Side-chain changes in a minibinder against a CatB-related O-acetyltransferase

A site made of loops presents a mixture of nonpolar side chains, polar groups and exposed backbone, and a binder must cover the first while replacing the hydrogen bonds that the others make with water. An 86-residue minibinder faced this problem on the CatB-related O-acetyltransferase of Enterocloster lavalensis. All structures and binding outcomes described here were computed, not measured.

Target sequence: MNNDTVPYGKVTIGNDVWIGQYAVILPSCKHIGDGAVIGAGSIVTKDVPDYAVVVGNPAKIRKYRYTEEQIQQIKATRWWDWDVEYLKKNASALSDLELLLALSSQKHPE

Starting binder sequence: GKKKYKLLVTLELPNGKTKEYVADFNSDKSIEKLRKKLPKEVREMFDEMVSILKSVIEEYVEEDGAFYMNSNPRVNGYRMRLVVYN

Structure prediction before any mutation:
Amino acid sequence: MNNDTVPYGKVTIGNDVWIGQYAVILPSCKHIGDGAVIGAGSIVTKDVPDYAVVVGNPAKIRKYRYTEEQIQQIKATRWWDWDVEYLKKNASALSDLELLLALSSQKHPE
Amino acid sequence: GKKKYKLLVTLELPNGKTKEYVADFNSDKSIEKLRKKLPKEVREMFDEMVSILKSVIEEYVEEDGAFYMNSNPRVNGYRMRLVVYN
């Protein structure tokens, strides 16, 4: 068994995270929040908040994808716990807040 | 003390399967051996990613833990993740 496949000081990466081409996550970053976007070529030296868009060396927050209220609504759906096949059929909901919230209010596969 | 880093490469193939490769990041010979095992289609990308990681590690010298880097989007159906760690 080789520990080389489980790196020390692991970063935790949330759901629905985009890490752009050649971005580098440093050991000083312990967590990248749900819905974060890391711009291409960015050097991430700190934790990235949920739904933040960060760019640069060192990466700085340029914007948030949603308002705080919207973020709380998304989190309440717990869409990352939904049935995988249901999510595949409804993948457009992961880029459409209104659709995601509508699906969440319906009964759906666990 | 000098930090001794290992390199873990995870290569996602066009068919969705993955392969892993390991090297001593502090040894150019070890990295070259790993490179020769990679499909030719991804070697230039690998070289660029290694170069970037070396530059970043040098700039942020003496950090313990892991440096992560991905290729996105896929190139010719491949995606590569590099982790340099101690």

The starting binder met the target mainly through helix 2, strand 3 and the adjoining loops. Each step was compared with the parent sequence, meaning the best design up to that point. All changes were in the binder.

Step 1 made the change Leu8His in strand 1, where the leucine had no stable contact with the target. Predicted binding was on a par with the parent sequence. The histidine found no lasting partner either, which probably explains the indifference, and it was not kept.

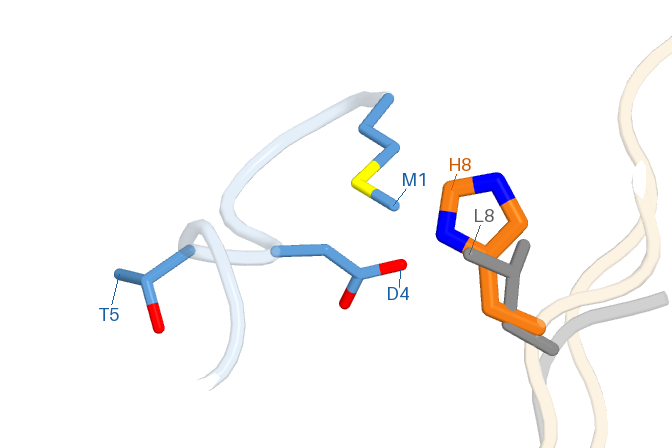
Leu8His near target Met1, Asp4 and Thr5, with the old side chain in gray, the new one in orange and target residues in blue. Only one of the repeated predictions is pictured each time, with dashes for its possible hydrogen bonds; a bond that most other predictions lack is treated as absent in the text.

Step 2, Tyr68Phe, altered a strand 3 residue that lay against target Ile25 and shared a backbone hydrogen bond with it. Per the model, the change probably lowered affinity sharply, and no reliable bound arrangement emerged. Phenylalanine retains both ring and backbone, so these contacts did not explain why the hydroxyl mattered.

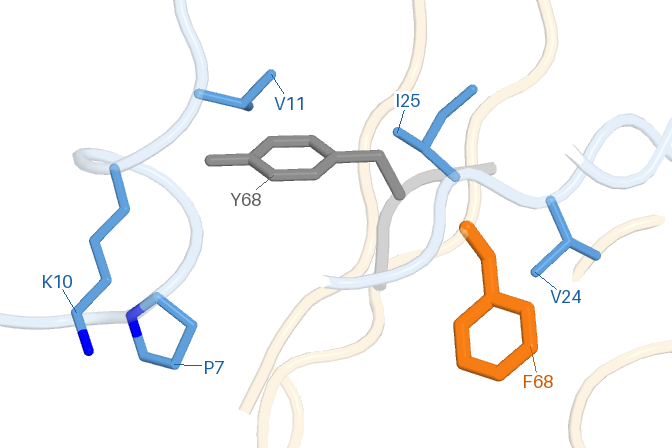
Tyr68Phe with target Pro7, Val24 and Ile25.

Step 3 introduced Val56Phe in helix 2, where the valine touched target Val24 and Ile43. With this change, the binder was expected to bind less avidly. The phenylalanine also reached target Leu26, and new contacts appeared elsewhere, but binder Leu53 lost target Val24 and binder Tyr60 lost target Ile43 and Thr45. The larger ring may have crowded its neighbours off the nonpolar patch.

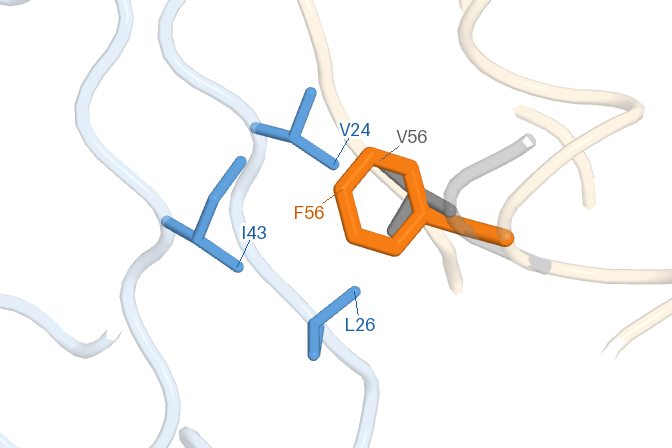
Val56Phe with target Val24, Leu26 and Ile43.

Step 4, Ala66Asn, changed a loop residue that only grazed target Pro7, Tyr8 and Ile25 through Pro27. Introducing it left predicted affinity about the same. The asparagine also brushed target Gly9 and Lys10, and binder Glu62 met target Pro27, but these peripheral contacts apparently added little. Alanine was retained.

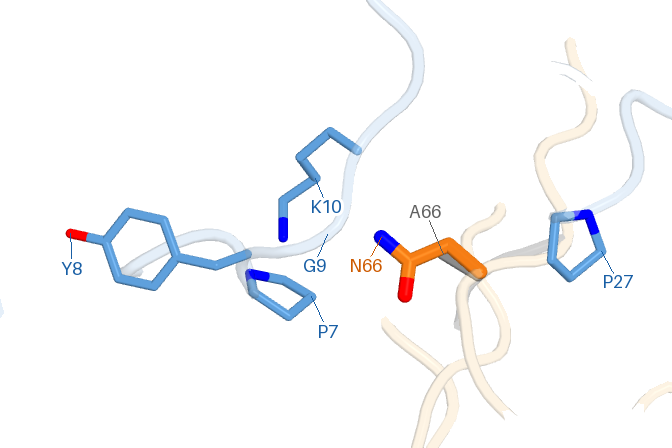
Ala66Asn with target Pro7 through Lys10 and Pro27.

Step 5 tried Leu8Lys at the strand 1 position that lacked a steady target partner. The computed result was parity with the parent sequence, which stayed in place. The lysine likewise formed no lasting contact, and binder Phe67 lost its contact with target Val24 at no evident cost.

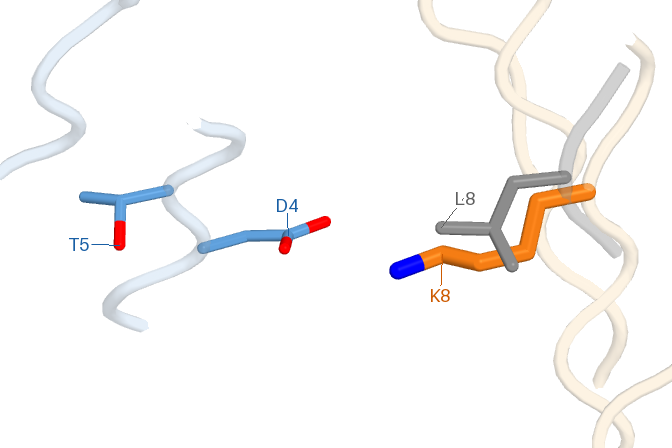
Leu8Lys with target Asp4 and Thr5.

Step 6 combined Glu63Lys + Asp64Tyr + Asn70Arg. In the loop, Glu63 rested on target Pro27 and Asp64 grazed it, while Asn70 in strand 3 shared a backbone hydrogen bond with target Tyr22. The model indicated much lower affinity and could not place the binder with confidence. The shift toward positive charge or the added bulk may have been responsible, but no single change could be blamed.

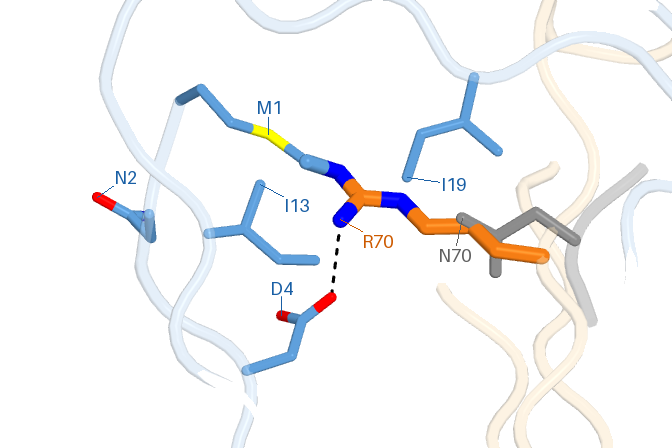
Asn70Arg with target Asp4, Ile13 and Ile19.

Step 7, Glu20Gln, removed a charge from a strand 2 position with no persistent target contact. The variant was expected to bind much as before and was not carried forward. Although binder Tyr60 gained packing against target Asn57, the glutamine stayed unengaged, suggesting that this charge mattered little.

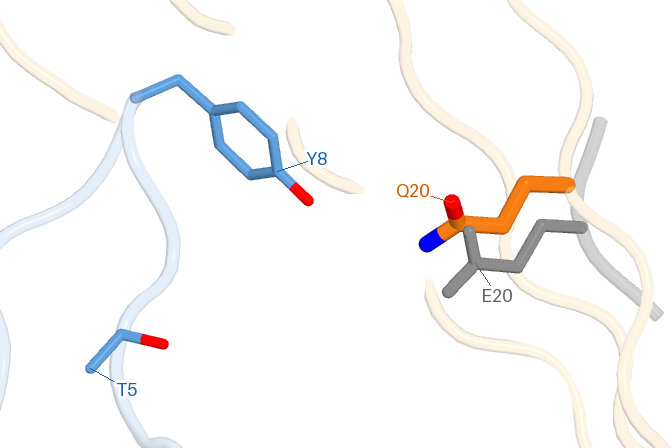
Glu20Gln with target Thr5 and Tyr8.

Step 8 placed Glu59Tyr in helix 2, where the glutamate lightly touched target Asn57. The change greatly decreased predicted affinity and left no dependable model of the complex. An aromatic ring may fit poorly at this edge, though so faint an original contact did not account for the size of the loss.

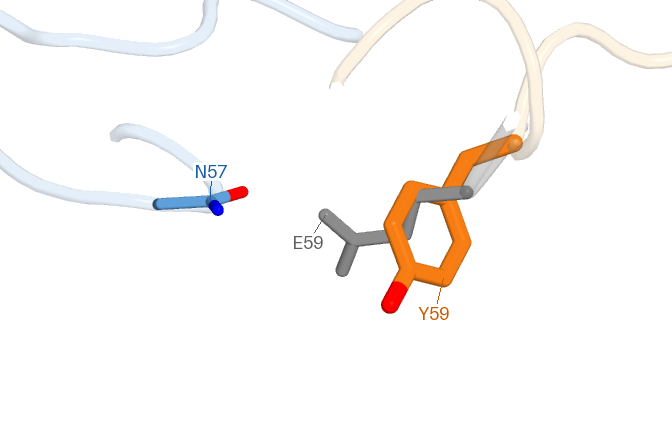
Glu59Tyr, overlaid on the parent's pose, with target Asn57.

Step 9, Lys6Met, replaced a strand 1 lysine that had no regular contact with the target. The result was a large predicted loss relative to the parent sequence. The binder's position became uncertain, and the contacts offered no explanation.

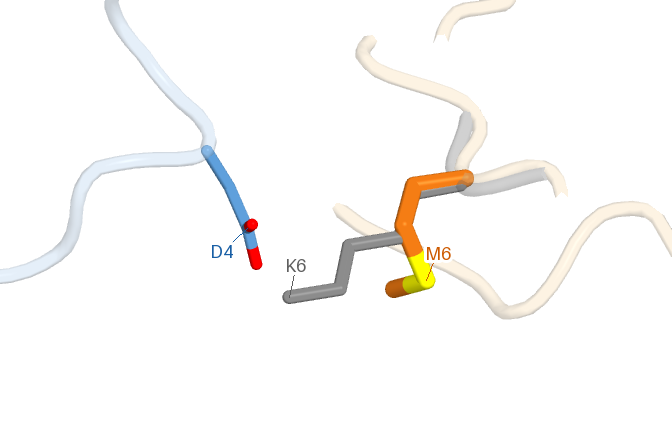
Lys6Met, overlaid on the parent's pose, with target Asp4.

Step 10 made Met69Lys in strand 3, where the methionine lay against target Tyr22 and Val24. Per the model, affinity probably fell steeply, and no credible binding mode remained. Lysine is similar in length, but burying its charge against an aromatic ring and a valine would likely be costly.

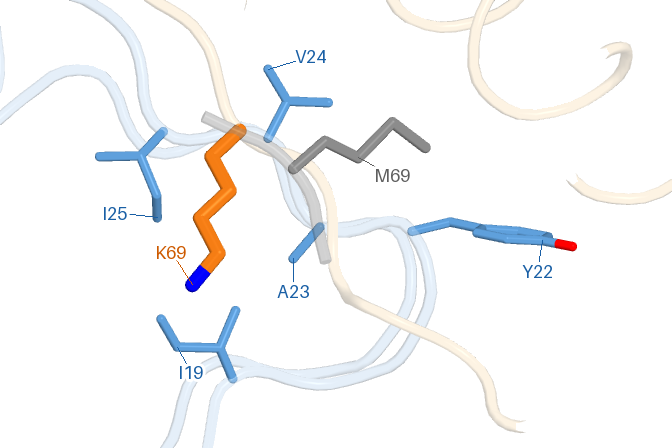
Met69Lys, overlaid on the parent's pose, with target Tyr22 through Ile25.

Step 11, Phe67Asp, replaced the strand 3 ring that covered target Val24, Leu26 and Pro27. With this change, the binder was predicted to bind far less avidly and had no well-defined placement. A short carboxylate presumably could neither cover this nonpolar surface nor recover the cost of shedding its water.

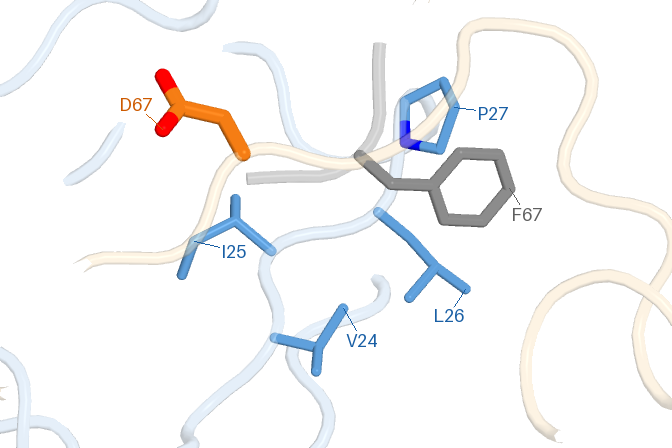
Phe67Asp, overlaid on the parent's pose, with target Val24 through Pro27.

Step 12 tested Tyr60Arg. This loop tyrosine packed against target Leu26, Ile43 and Thr45 and hydrogen-bonded to target Asn57. Introducing arginine decreased modelled affinity severely, with no trustworthy bound structure. A flexible, charged chain was probably a poor substitute for a ring that offered both nonpolar surface and a polar tip.

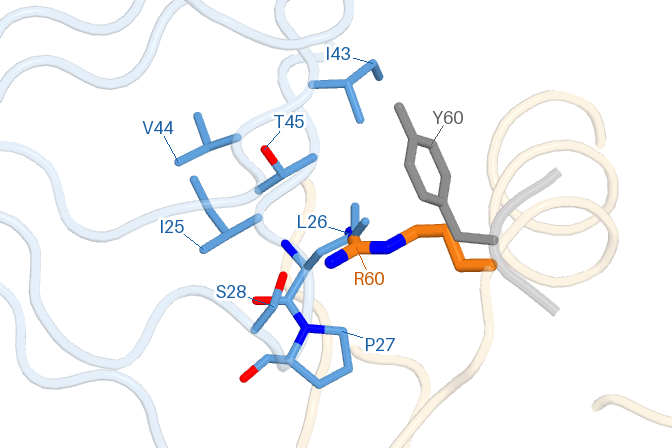
Tyr60Arg, overlaid on the parent's pose, with target Leu26, Ile43 and Thr45.

Step 13 combined the loop changes Tyr60His + Ala66Val + Asn72Asp. Tyr60 held the contacts just described, and Ala66 skimmed the target. Asn72 lay against target Trp18 and hydrogen-bonded to the backbone of target Ile19 and Gln21. The computed result was a loss relative to the parent sequence. His60 kept only target Leu26, Val66 touched target Gly9, and Asp72 kept only its backbone bond to target Gln21. Binder Phe67 also lost target Val24. The thinner contacts at positions 60 and 72 were plausible causes, although their effects were not separated.

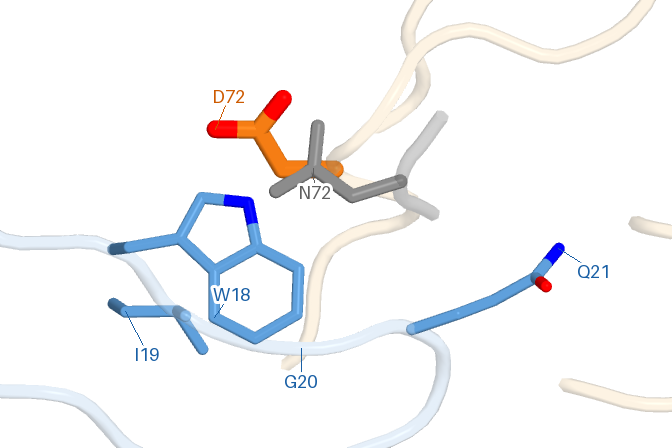
Asn72Asp with target Trp18 through Gln21.

Step 14 joined Glu20Val + Met49Leu + Tyr60Val. Glu20 had no steady partner, Met49 in helix 2 touched target Tyr22, and Tyr60 covered the patch around target Ile43. The model pointed to much weaker affinity and gave no secure pose. Valine lacks the reach and hydroxyl of tyrosine, which may have contributed, but the accompanying changes could also have mattered.

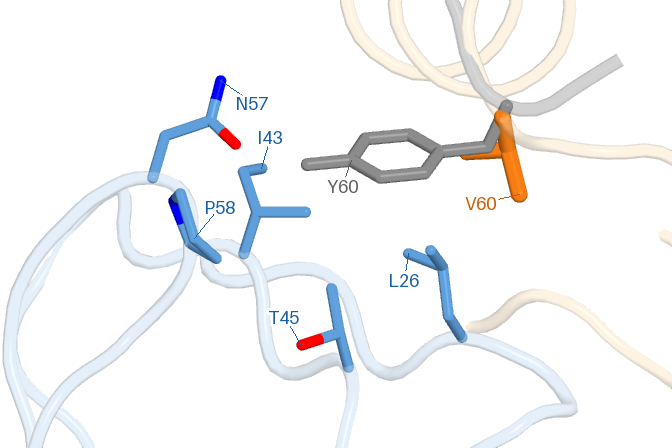
Tyr60Val, overlaid on the parent's pose, with target Leu26, Ile43, Thr45 and Asn57.

Step 15 introduced Leu8Glu + Tyr60Asp + Gly65Asp. Leu8 had no stable contact, Tyr60 spanned target Leu26, Ile43, Thr45 and Asn57, and the loop residue Gly65 brushed target Pro27. The variant was expected to bind far less avidly, and its bound arrangement was unresolved. Acidic groups beside nonpolar surface were a likely cause. The individual effects were unknown, but every variant lacking Tyr60 had fared worse.

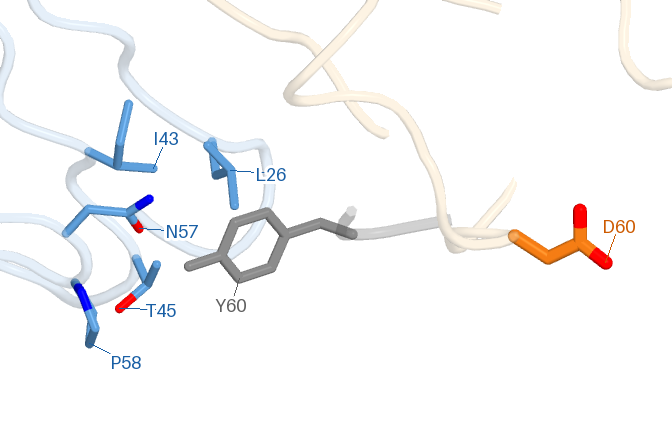
Tyr60Asp, overlaid on the parent's pose, with target Leu26, Ile43, Thr45 and Asn57.

Step 16, Asp64Glu, lengthened a loop residue in marginal contact with target Pro27. The change left predicted affinity essentially unaltered and was not adopted. The glutamate kept the same charge and glancing contact, which may explain the result, while binder Glu62 gained a contact with target Pro27.

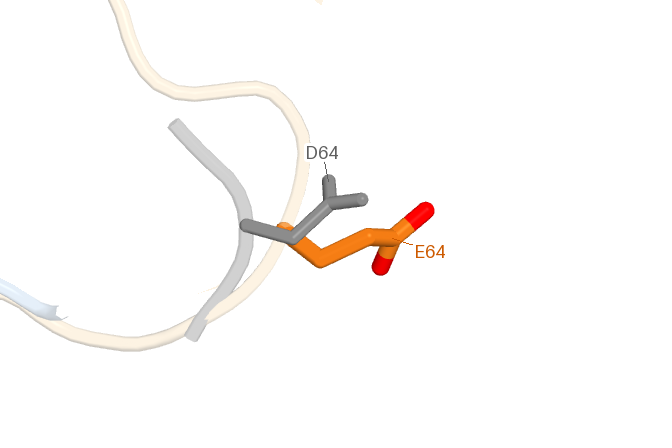
Asp64Glu, with no target residue close enough to be drawn.

Step 17 made Val61Pro in the loop after helix 2, where the valine had no sustained target contact. Predicted binding showed a gain, and this variant became the parent sequence. The proline did not engage the target itself, but binder Glu63 now packed against target Leu26 and hydrogen-bonded to the backbone and side chain of target Ser28. Proline restricts backbone rotation and may have held the loop in a shape suited to these contacts.

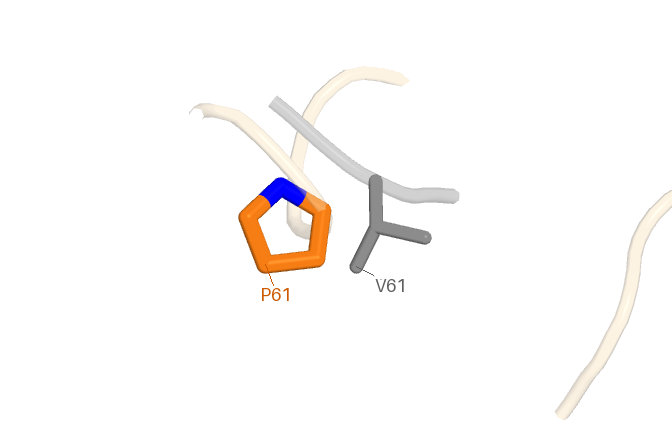
Val61Pro, with no target residue close enough to be drawn.

Step 18 combined Leu8His + Arg81Ala + Val83Thr. In the parent sequence, now carrying Pro61, Leu8 touched target Tyr8. On strand 4, Arg81 formed a salt bridge with target Asp4, and Val83 lay against target Val6 and Tyr8. Per the model, the combination probably boosted affinity, and it was carried forward. His8 packed against target Pro7 and Tyr8 and hydrogen-bonded to the latter, while Thr83 met target Pro7. Ala81 had no lasting contact, but target Asp4 gained hydrogen bonds to binder Tyr68 and Asn70, as well as packing with Tyr68. Removing the long arginine may have let the target's N-terminal segment settle against the binder's strands. No change could be credited separately, and Leu8His alone had been neutral in the starting design.

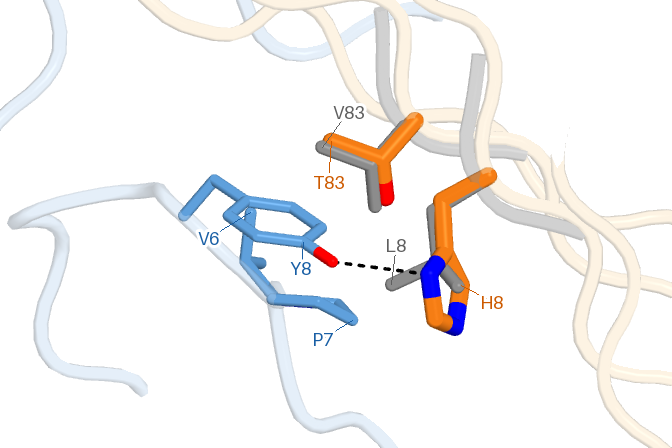
Leu8His and Val83Thr with target Val6, Pro7 and Tyr8.

The best design overall thus carried Leu8His + Val61Pro + Arg81Ala + Val83Thr. It was predicted to bind far better than the starting design, and its interface was modelled with confidence.

Final binder sequence: GKKKYKLHVTLELPNGKTKEYVADFNSDKSIEKLRKKLPKEVREMFDEMVSILKSVIEEYPEEDGAFYMNSNPRVNGYRMALTVYN

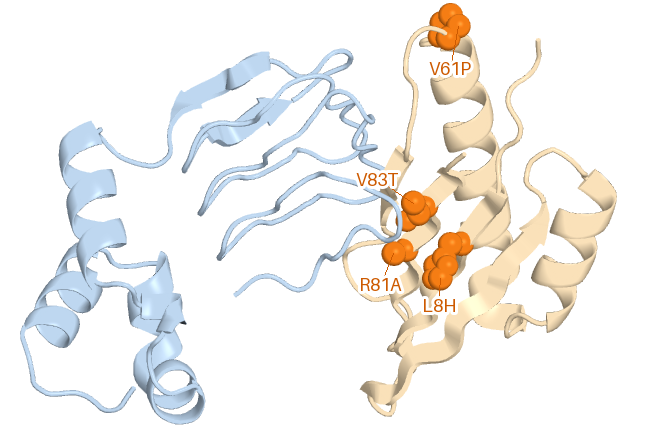
The whole final complex, with the target in pale blue, the binder in pale orange and the side chains that differ from the start as orange spheres.

Overall, the predictions favored uncharged, largely nonpolar cover for target Tyr22, Val24, Leu26, Pro27 and Ile43. Binder Phe67 and Met69 supplied it from strand 3, and Met45, Met49, Ile52, Leu53 and a compact Val56 from helix 2, with Glu48 hydrogen-bonding to target Tyr22. Binder position 60 was best served by tyrosine, which combined packing with a hydrogen bond to target Asn57. Binder Tyr68, Asn70 and Asn72 paired with the target's backbone, and tyrosine was strongly preferred to phenylalanine at position 68.

Around this core, the predictions favored proline at binder position 61, with Glu63 reaching target Ser28, and His8, Ala81 and Thr83 as a set facing the target's N-terminal segment. They argued against charged replacements at binder positions 60, 67 and 69, aromatic bulk at 56 and 59 and, for reasons the contacts did not reveal, methionine in place of Lys6.